Mutating a minibinder against a PDZ domain

The target is a PDZ domain-containing protein from Nitrospirota.

Target sequence: MRRLFVLFLIGWLAVEAPPAGWLGLTVQELTPQIAMRLGLRVREGVFVAAVQSGSPADRGGIRAGDVLLSLDGKKIATPEALRQEVSKISPGTSIAVTLYRDQRERTVQISVGAPPREAV

Starting binder: MTLELFEHKGKKFVVIYPDYSNDADLHPTEGDPVYIEGKTEEELDEKLKKAVDKMPADKFVEV

Co-folded model of the target and the binder:
């Protein structure tokens, strides 16, 4: 009765291994207020509030004020969906990100990274 | 209070900018933005006067 709480995951990796992709973005929901200020009338997306300097997103050309529309052709409608999709991608993988900037769509290539603290 | 009128996904909305004041007796706004539909700005304005007290806060996600 004393040793039943830790028997599940002793097999392969010592712990939960999170091969988490990372872009270096701070994002928020594309609210109607933000959409109005950007001239977006009928779009879904994720608003980029900040880009960490030197991050994969910064190096790939994402800027604060962009609206992310899709990731490798998959529409991204919420910040949580974006985070979940990115976290499934192995660091070093190149992805196509479609974004809205200056009233037009653009596609950039981003090499997904590992979070700075998790790199080593 | 600031109001902005816009259209999103074929629906007209008014967004009330939350009046987030600092400090001792402040209530940070929580939850979603207030979205009010209407056919005219006057209809929207009346609905907004009753909804002004509940302003949501922005939520940021790290990716």
């Amino acid at each position: 009765m004393r040793r039943l709480f830790v028997l599940f995951l002793i097999g392969w990796l010592a712990v939960e291994a999170p091969p988490a992709g990372w872009l270096g973005l701070t994002v928020q929901e594309l609210t109607p207020q933000i959409a109005m200020r950007l001239g977006l009338r009928v779009r879904e997306g994720v608003f980029v509030a900040a880009v960490q300097s030197g991050s994969p997103a910064d190096r790939g050309g994402i800027r604060a004020g962009d609206v992310l529309l899709s990731l490798d052709g998959k529409k991204i409608a919420t910040p949580e969906a974006l985070r979940q999709e990115v976290s499934k991608i192995s660091p070093g993988t190149s992805i196509a990100v479609t974004l809205y900037r200056d009233q037009r769509e653009r596609t950039v290539q981003i090499s997904v990274g590992a979070p700075p603290r998790e790199a080593v | 209070m600031t109001l902005e009128l816009f259209e999103h996904k074929g629906k007209k909305f008014v967004v009330i900018y939350p009046d987030y004041s600092n400090d001792a007796d402040l209530h940070p706004t929580e939850g979603d933005p207030v979205y009010i539909e209407g056919k005219t700005e006057e209809e929207l304005d009346e609905k907004l006067k009753k909804a002004v007290d509940k302003m949501p806060a922005d939520k940021f996600v790290e990716v």

All structures and outcomes here come from computed predictions, not measurements.

1. What does L5G+V63F do? The starting binder has no reliable pose, so neither Leu5 nor Val63, both in strands, has known contacts. Result: The pair is expected to hurt. The pose stays uncertain, leaving no contacts to explain why.

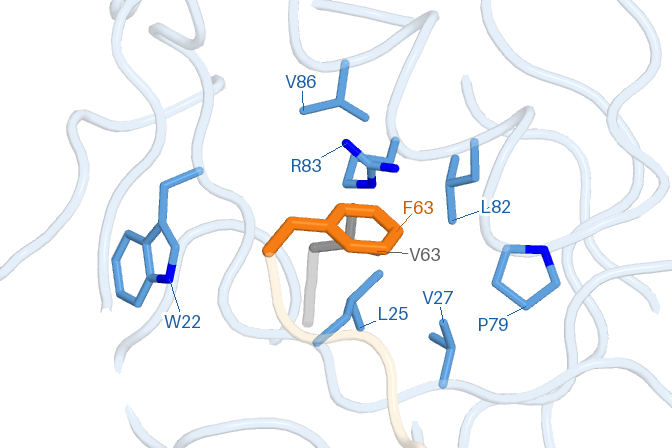
V63F near target Leu25, Leu82 and Val86, with the old side chain gray, the new one orange and target residues blue. Each close-up shows one of several predicted models, with close polar atoms joined by dashes; a bond that most other predictions lack is treated as absent in the text.

2. How does H8W+K59T fare? Binder His8, in the first strand, and Lys59, in a loop, likewise have no established partners. Result: The calculation disfavors this mutant, which also fails to settle on the target.

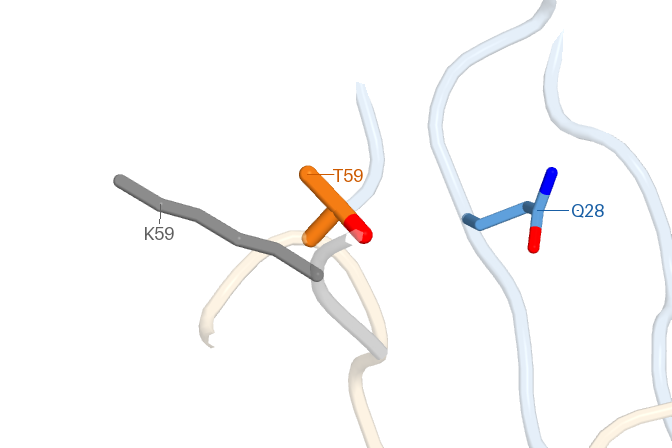
K59T beside target Gln28.

3. What about P33A+V63M? This replaces a loop proline and lengthens the binder's last residue, neither yet reliably placed. Result: It is expected to hurt, and the binding mode remains unresolved.

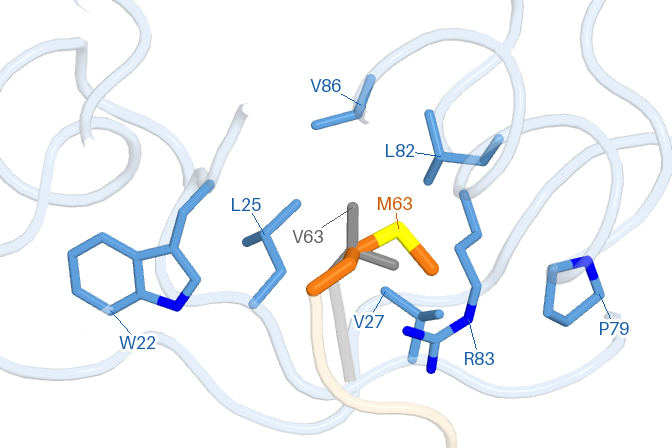
V63M near target Leu25, Leu82 and Val86.

4. Does A57S+D58N matter? Two binder loop residues without known contacts gain a hydroxyl and lose a charge, respectively. Result: The calculation sees little difference, and the starting design stays.

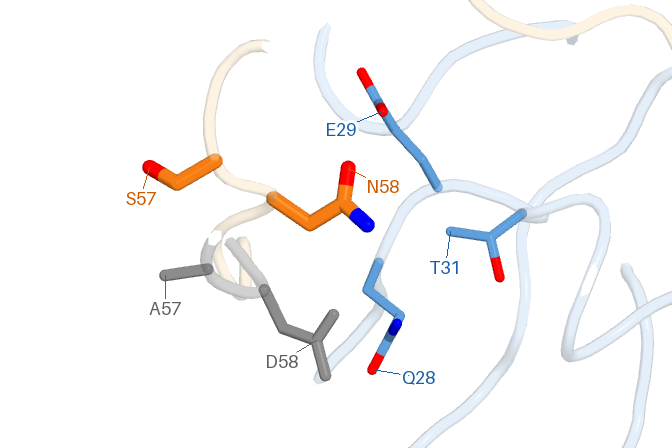
A57S and D58N near target Gln28, Glu29 and Thr31.

5. What happens with I16F+D25E? Binder Ile16 and Asp25, in the second and third strands, have no defined contacts. Result: This mutant is strongly favored and becomes the best design so far. A credible pose appears, with Phe16 against target Ile34 and Glu25 forming a salt bridge to target Arg37. An aromatic ring and a longer acid plausibly suit this helix, though their contributions cannot be separated.

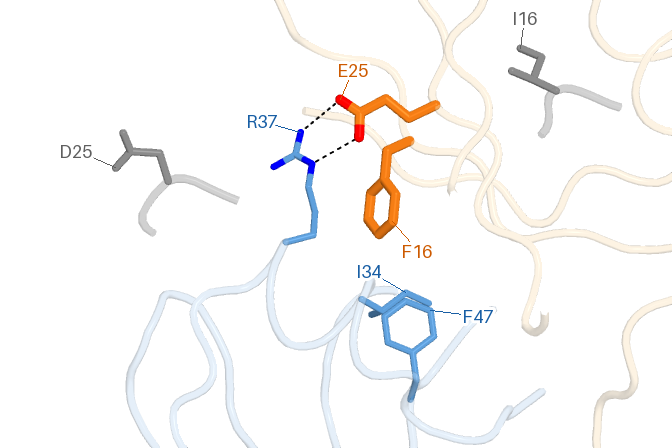
I16F and D25E near target Ile34, Arg37 and Phe47, with the old binder overlaid on the new pose.

6. How does E25S+E62K compare? Binder Glu25 holds the salt bridge, while Glu62, in the last strand, hydrogen-bonds to target Thr26. Result: The mutations are expected to hurt. Ser25 only grazes Arg37, and Lys62 merely brushes target Leu25, Thr26 and Arg83. Losing both polar interactions is a likely cause.

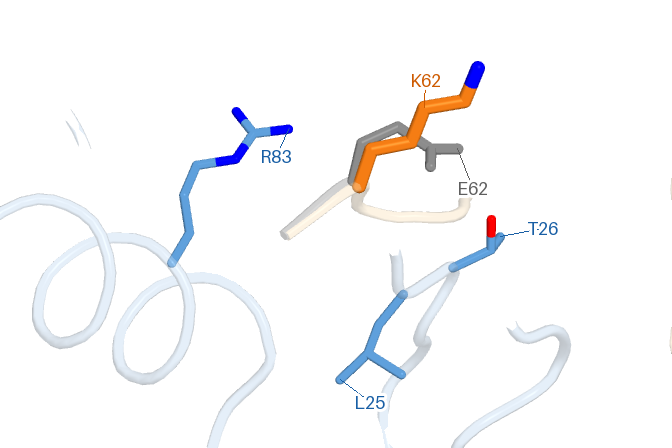
E62K near target Leu25, Thr26 and Arg83.

7. What comes of M1Y+V63I? Binder Met1 lies against target Arg37. Binder Val63 makes backbone hydrogen bonds with target Leu23, Gly24 and Leu25, and nestles against Leu23, Leu82, Arg83 and Val86. Result: The calculation strongly disfavors the pair. The pose becomes unreliable, so the contacts cannot show which mutation is responsible.

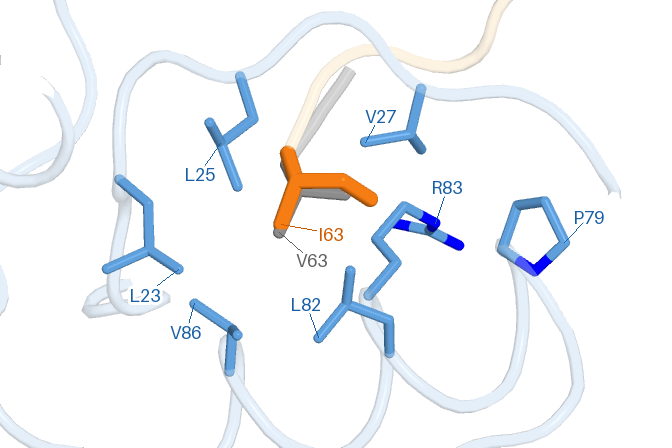
V63I among target Leu23, Leu82, Arg83 and Val86.

8. What is the effect of V14I+D58H? Binder Val14, in the second strand, touches target Phe47, and Asp58 hydrogen-bonds to target Gln28. Result: This mutant is disfavored. Ile14 adds contact with target Ala49 and His58 keeps the hydrogen bond, while binder Thr29 leaves Gln28. These shifts offer no clear explanation.

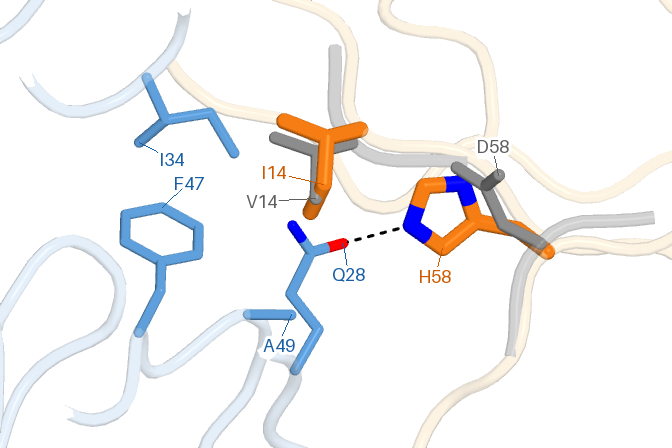
V14I and D58H near target Gln28, Phe47 and Ala49.

9. And V14A+P33M? Binder Val14 rests on target Phe47, and binder Pro33 on target Gln33. Result: The pair is expected to hurt. Ala14 hardly reaches Phe47, Met33 finds no steady partner, and binder Met1 and Thr29 lose their contacts with Arg37 and Gln28. Thinner packing probably contributes.

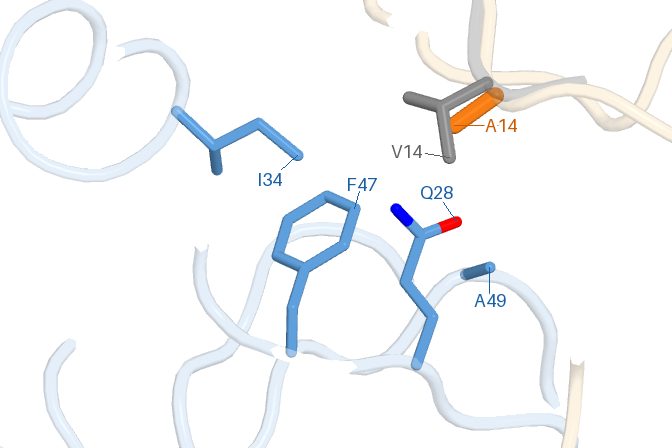
V14A near target Gln28, Phe47 and Ala49.

10. Where does V61I+V63I land? Binder Val61 pairs its backbone with target Val27 and touches Pro79 and Arg83, while Val63 occupies the hydrophobic site by Leu82 and Val86. Result: The predicted effect is negligible, so the valines stay. Both isoleucines preserve the backbone bonds. Ile61 also reaches target Glu80, and Ile63 trades side-chain contact with Leu23 for Val27. This tolerance casts suspicion on Tyr1 in mutant 7, without isolating it.

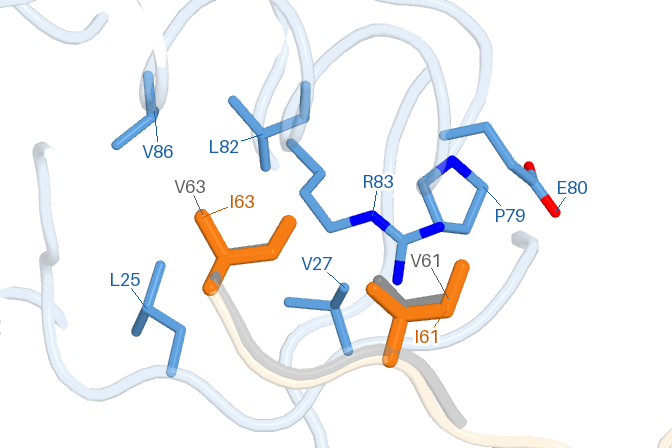
V61I and V63I near target Val27, Pro79, Arg83 and Val86.

11. How is F60M+E62I received? Binder Phe60, in a loop, covers target Thr26, Gln28 and Ala49, and Glu62 hydrogen-bonds to Thr26. Result: The calculation is about neutral, and neither mutation is kept. Met60 loses Ala49, while Ile62 stays against Thr26 without the hydrogen bond. That bond seems dispensable here, perhaps because a branched side chain suits the strand and preserves packing.

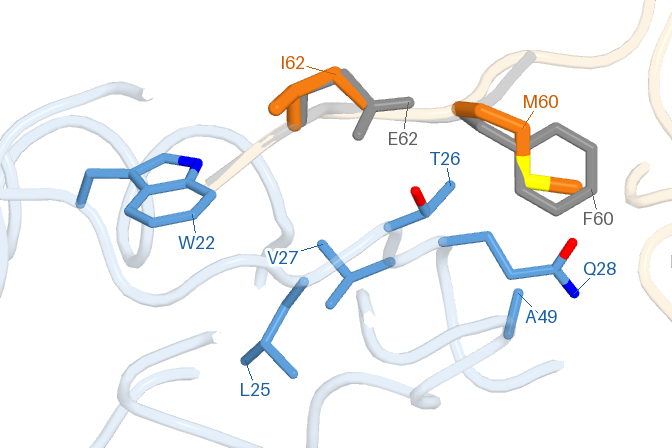
F60M and E62I near target Thr26, Gln28 and Ala49.

12. What does T29Q+T40S bring? Both are binder loop positions, with Thr29 touching target Gln28 and Thr40 making no lasting contact. Result: The pair is expected to help, giving a new best design so far. Gln29 adds a hydrogen bond to Gln28, although binder Leu5 loses target Ala50. The longer amide may explain the gain, but an indirect effect of Ser40, still without a target partner, is possible.

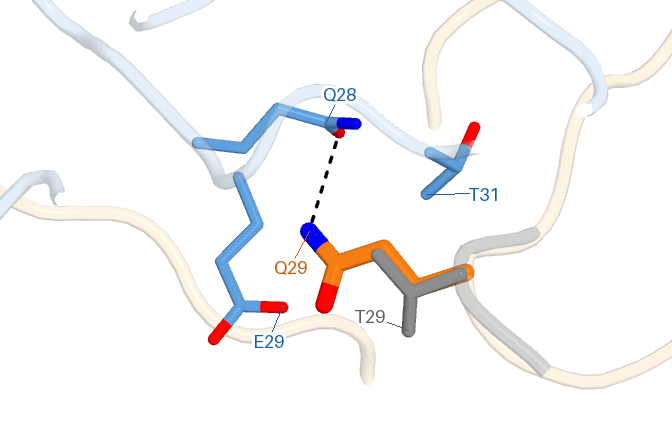
T29Q near target Gln28, Glu29 and Thr31.

13. How about M1S+L3W? Binder Met1 touches target Arg37, and Leu3, in the first strand, touches target Phe47 and Ala64. Result: The calculation favors this mutant, and both mutations carry forward. Ser1 has no steady contact, but Trp3 spans target Arg37, Leu38, Phe47, Ala64 and Gly65, and binder Leu5 gains Ala49 and Ala50. The broad indole probably covers this largely nonpolar patch better, though it is not tested alone.

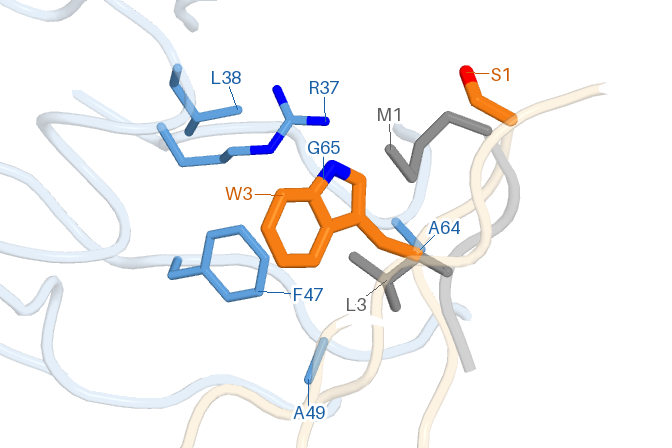
M1S and L3W near target Arg37, Leu38, Phe47 and Ala64.

14. What follows from E4S+E62F? Binder Glu4, in the first strand, only skims target Ala49, while Glu62 bonds to Thr26. Result: The pair is expected to hurt badly, and no dependable pose remains. Since isoleucine is tolerated at 62, the lost hydrogen bond is an unlikely full explanation. The bulky ring or the loss of Glu4 could matter.

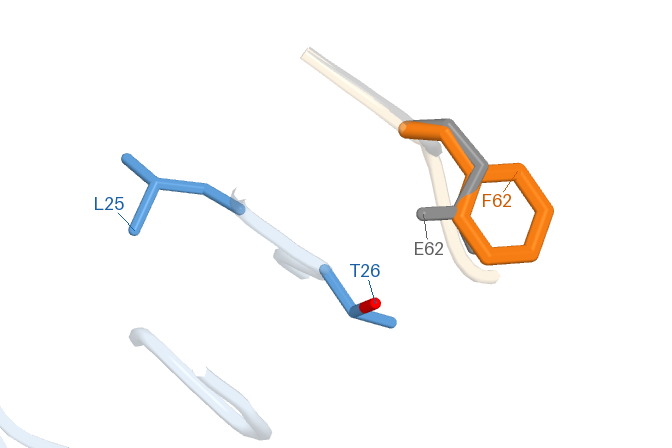
E62F beside target Leu25 and Thr26.

15. What does F16I+E25Q change? In the best design so far, binder Phe16 and Glu25 both lie against target Arg37, the latter through its salt bridge. Result: This mutant is heavily disfavored. Ile16 touches Arg37 and Leu38, and Gln25 hydrogen-bonds to Arg37 without a salt bridge. Elsewhere contacts shift, with binder Trp3 leaving Arg37, Leu5 leaving Ala50, and Val14 moving from Phe47 to Ile34. Removing ring and charge together may unsettle this face.

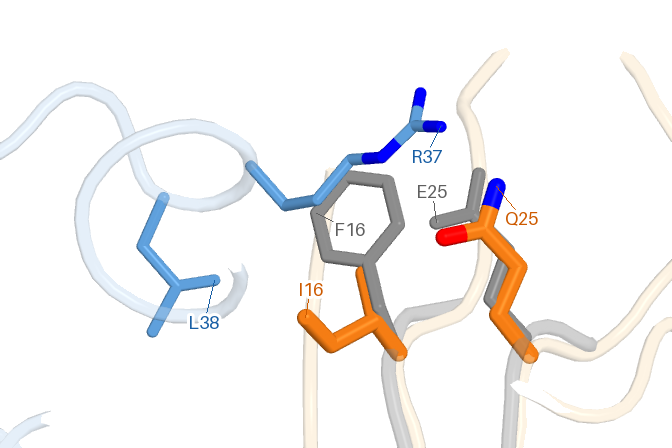
F16I and E25Q near target Arg37 and Leu38, with the old binder overlaid on the new pose.

16. How does E25H+K59A do? Binder Glu25 pairs with target Arg37, while Lys59 scarcely meets target Val27 and Gln28. Result: Little change is expected, and the mutations are not kept. His25 both rests on and hydrogen-bonds to Arg37, binder His27 adds another hydrogen bond to it, and Ala59 remains peripheral. These interactions may compensate for the salt bridge.

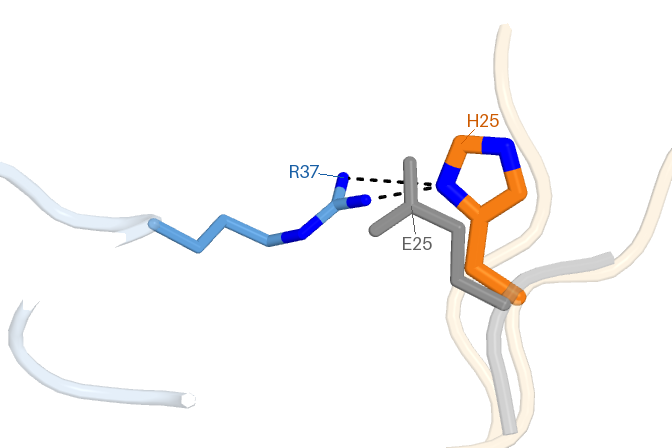
E25H beside target Arg37.

The best design overall is mutant 13, which carries M1S+L3W+I16F+D25E+T29Q+T40S and is strongly favored over the start.

Final binder: STWELFEHKGKKFVVFYPDYSNDAELHPQEGDPVYIEGKSEEELDEKLKKAVDKMPADKFVEV

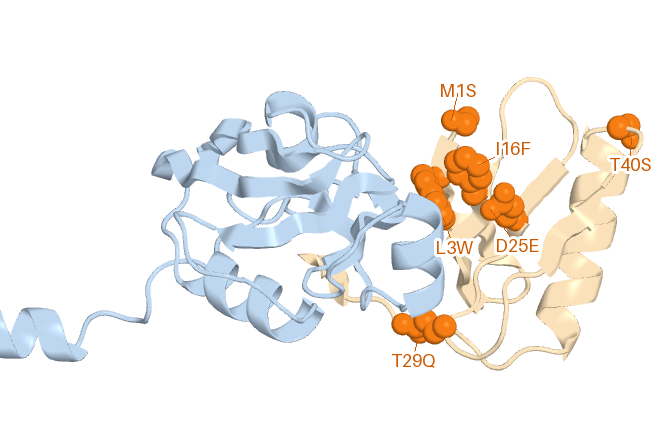
The final complex, with the target pale blue, the binder pale orange and side chains that differ from the start as orange spheres.

What does this target want? The predictions favor a terminal binder strand whose backbone pairs with target Leu23 to Leu25 and Val27. Valine or isoleucine suits binder positions 61 and 63, facing the helix from Pro79 to Val86. Between them, glutamate or isoleucine at 62 lies against target Thr26, with phenylalanine or methionine nearby at 60.

Around target Arg37 and Phe47, the calculation favors Trp3, Phe16 and Val14, with Leu5 on Ala49 and Ala50. Position 25 appears to need a side chain that both packs against Arg37 and makes a polar interaction with it, as glutamate and histidine do. Glutamine at 29 suits target Gln28.

The predictions argue against serine at 25, removing Phe16 and Glu25 together, alanine or isoleucine at 14, lysine or phenylalanine at 62, and tyrosine at 1. Every mutation comes paired with another, so these single-position preferences remain inferences.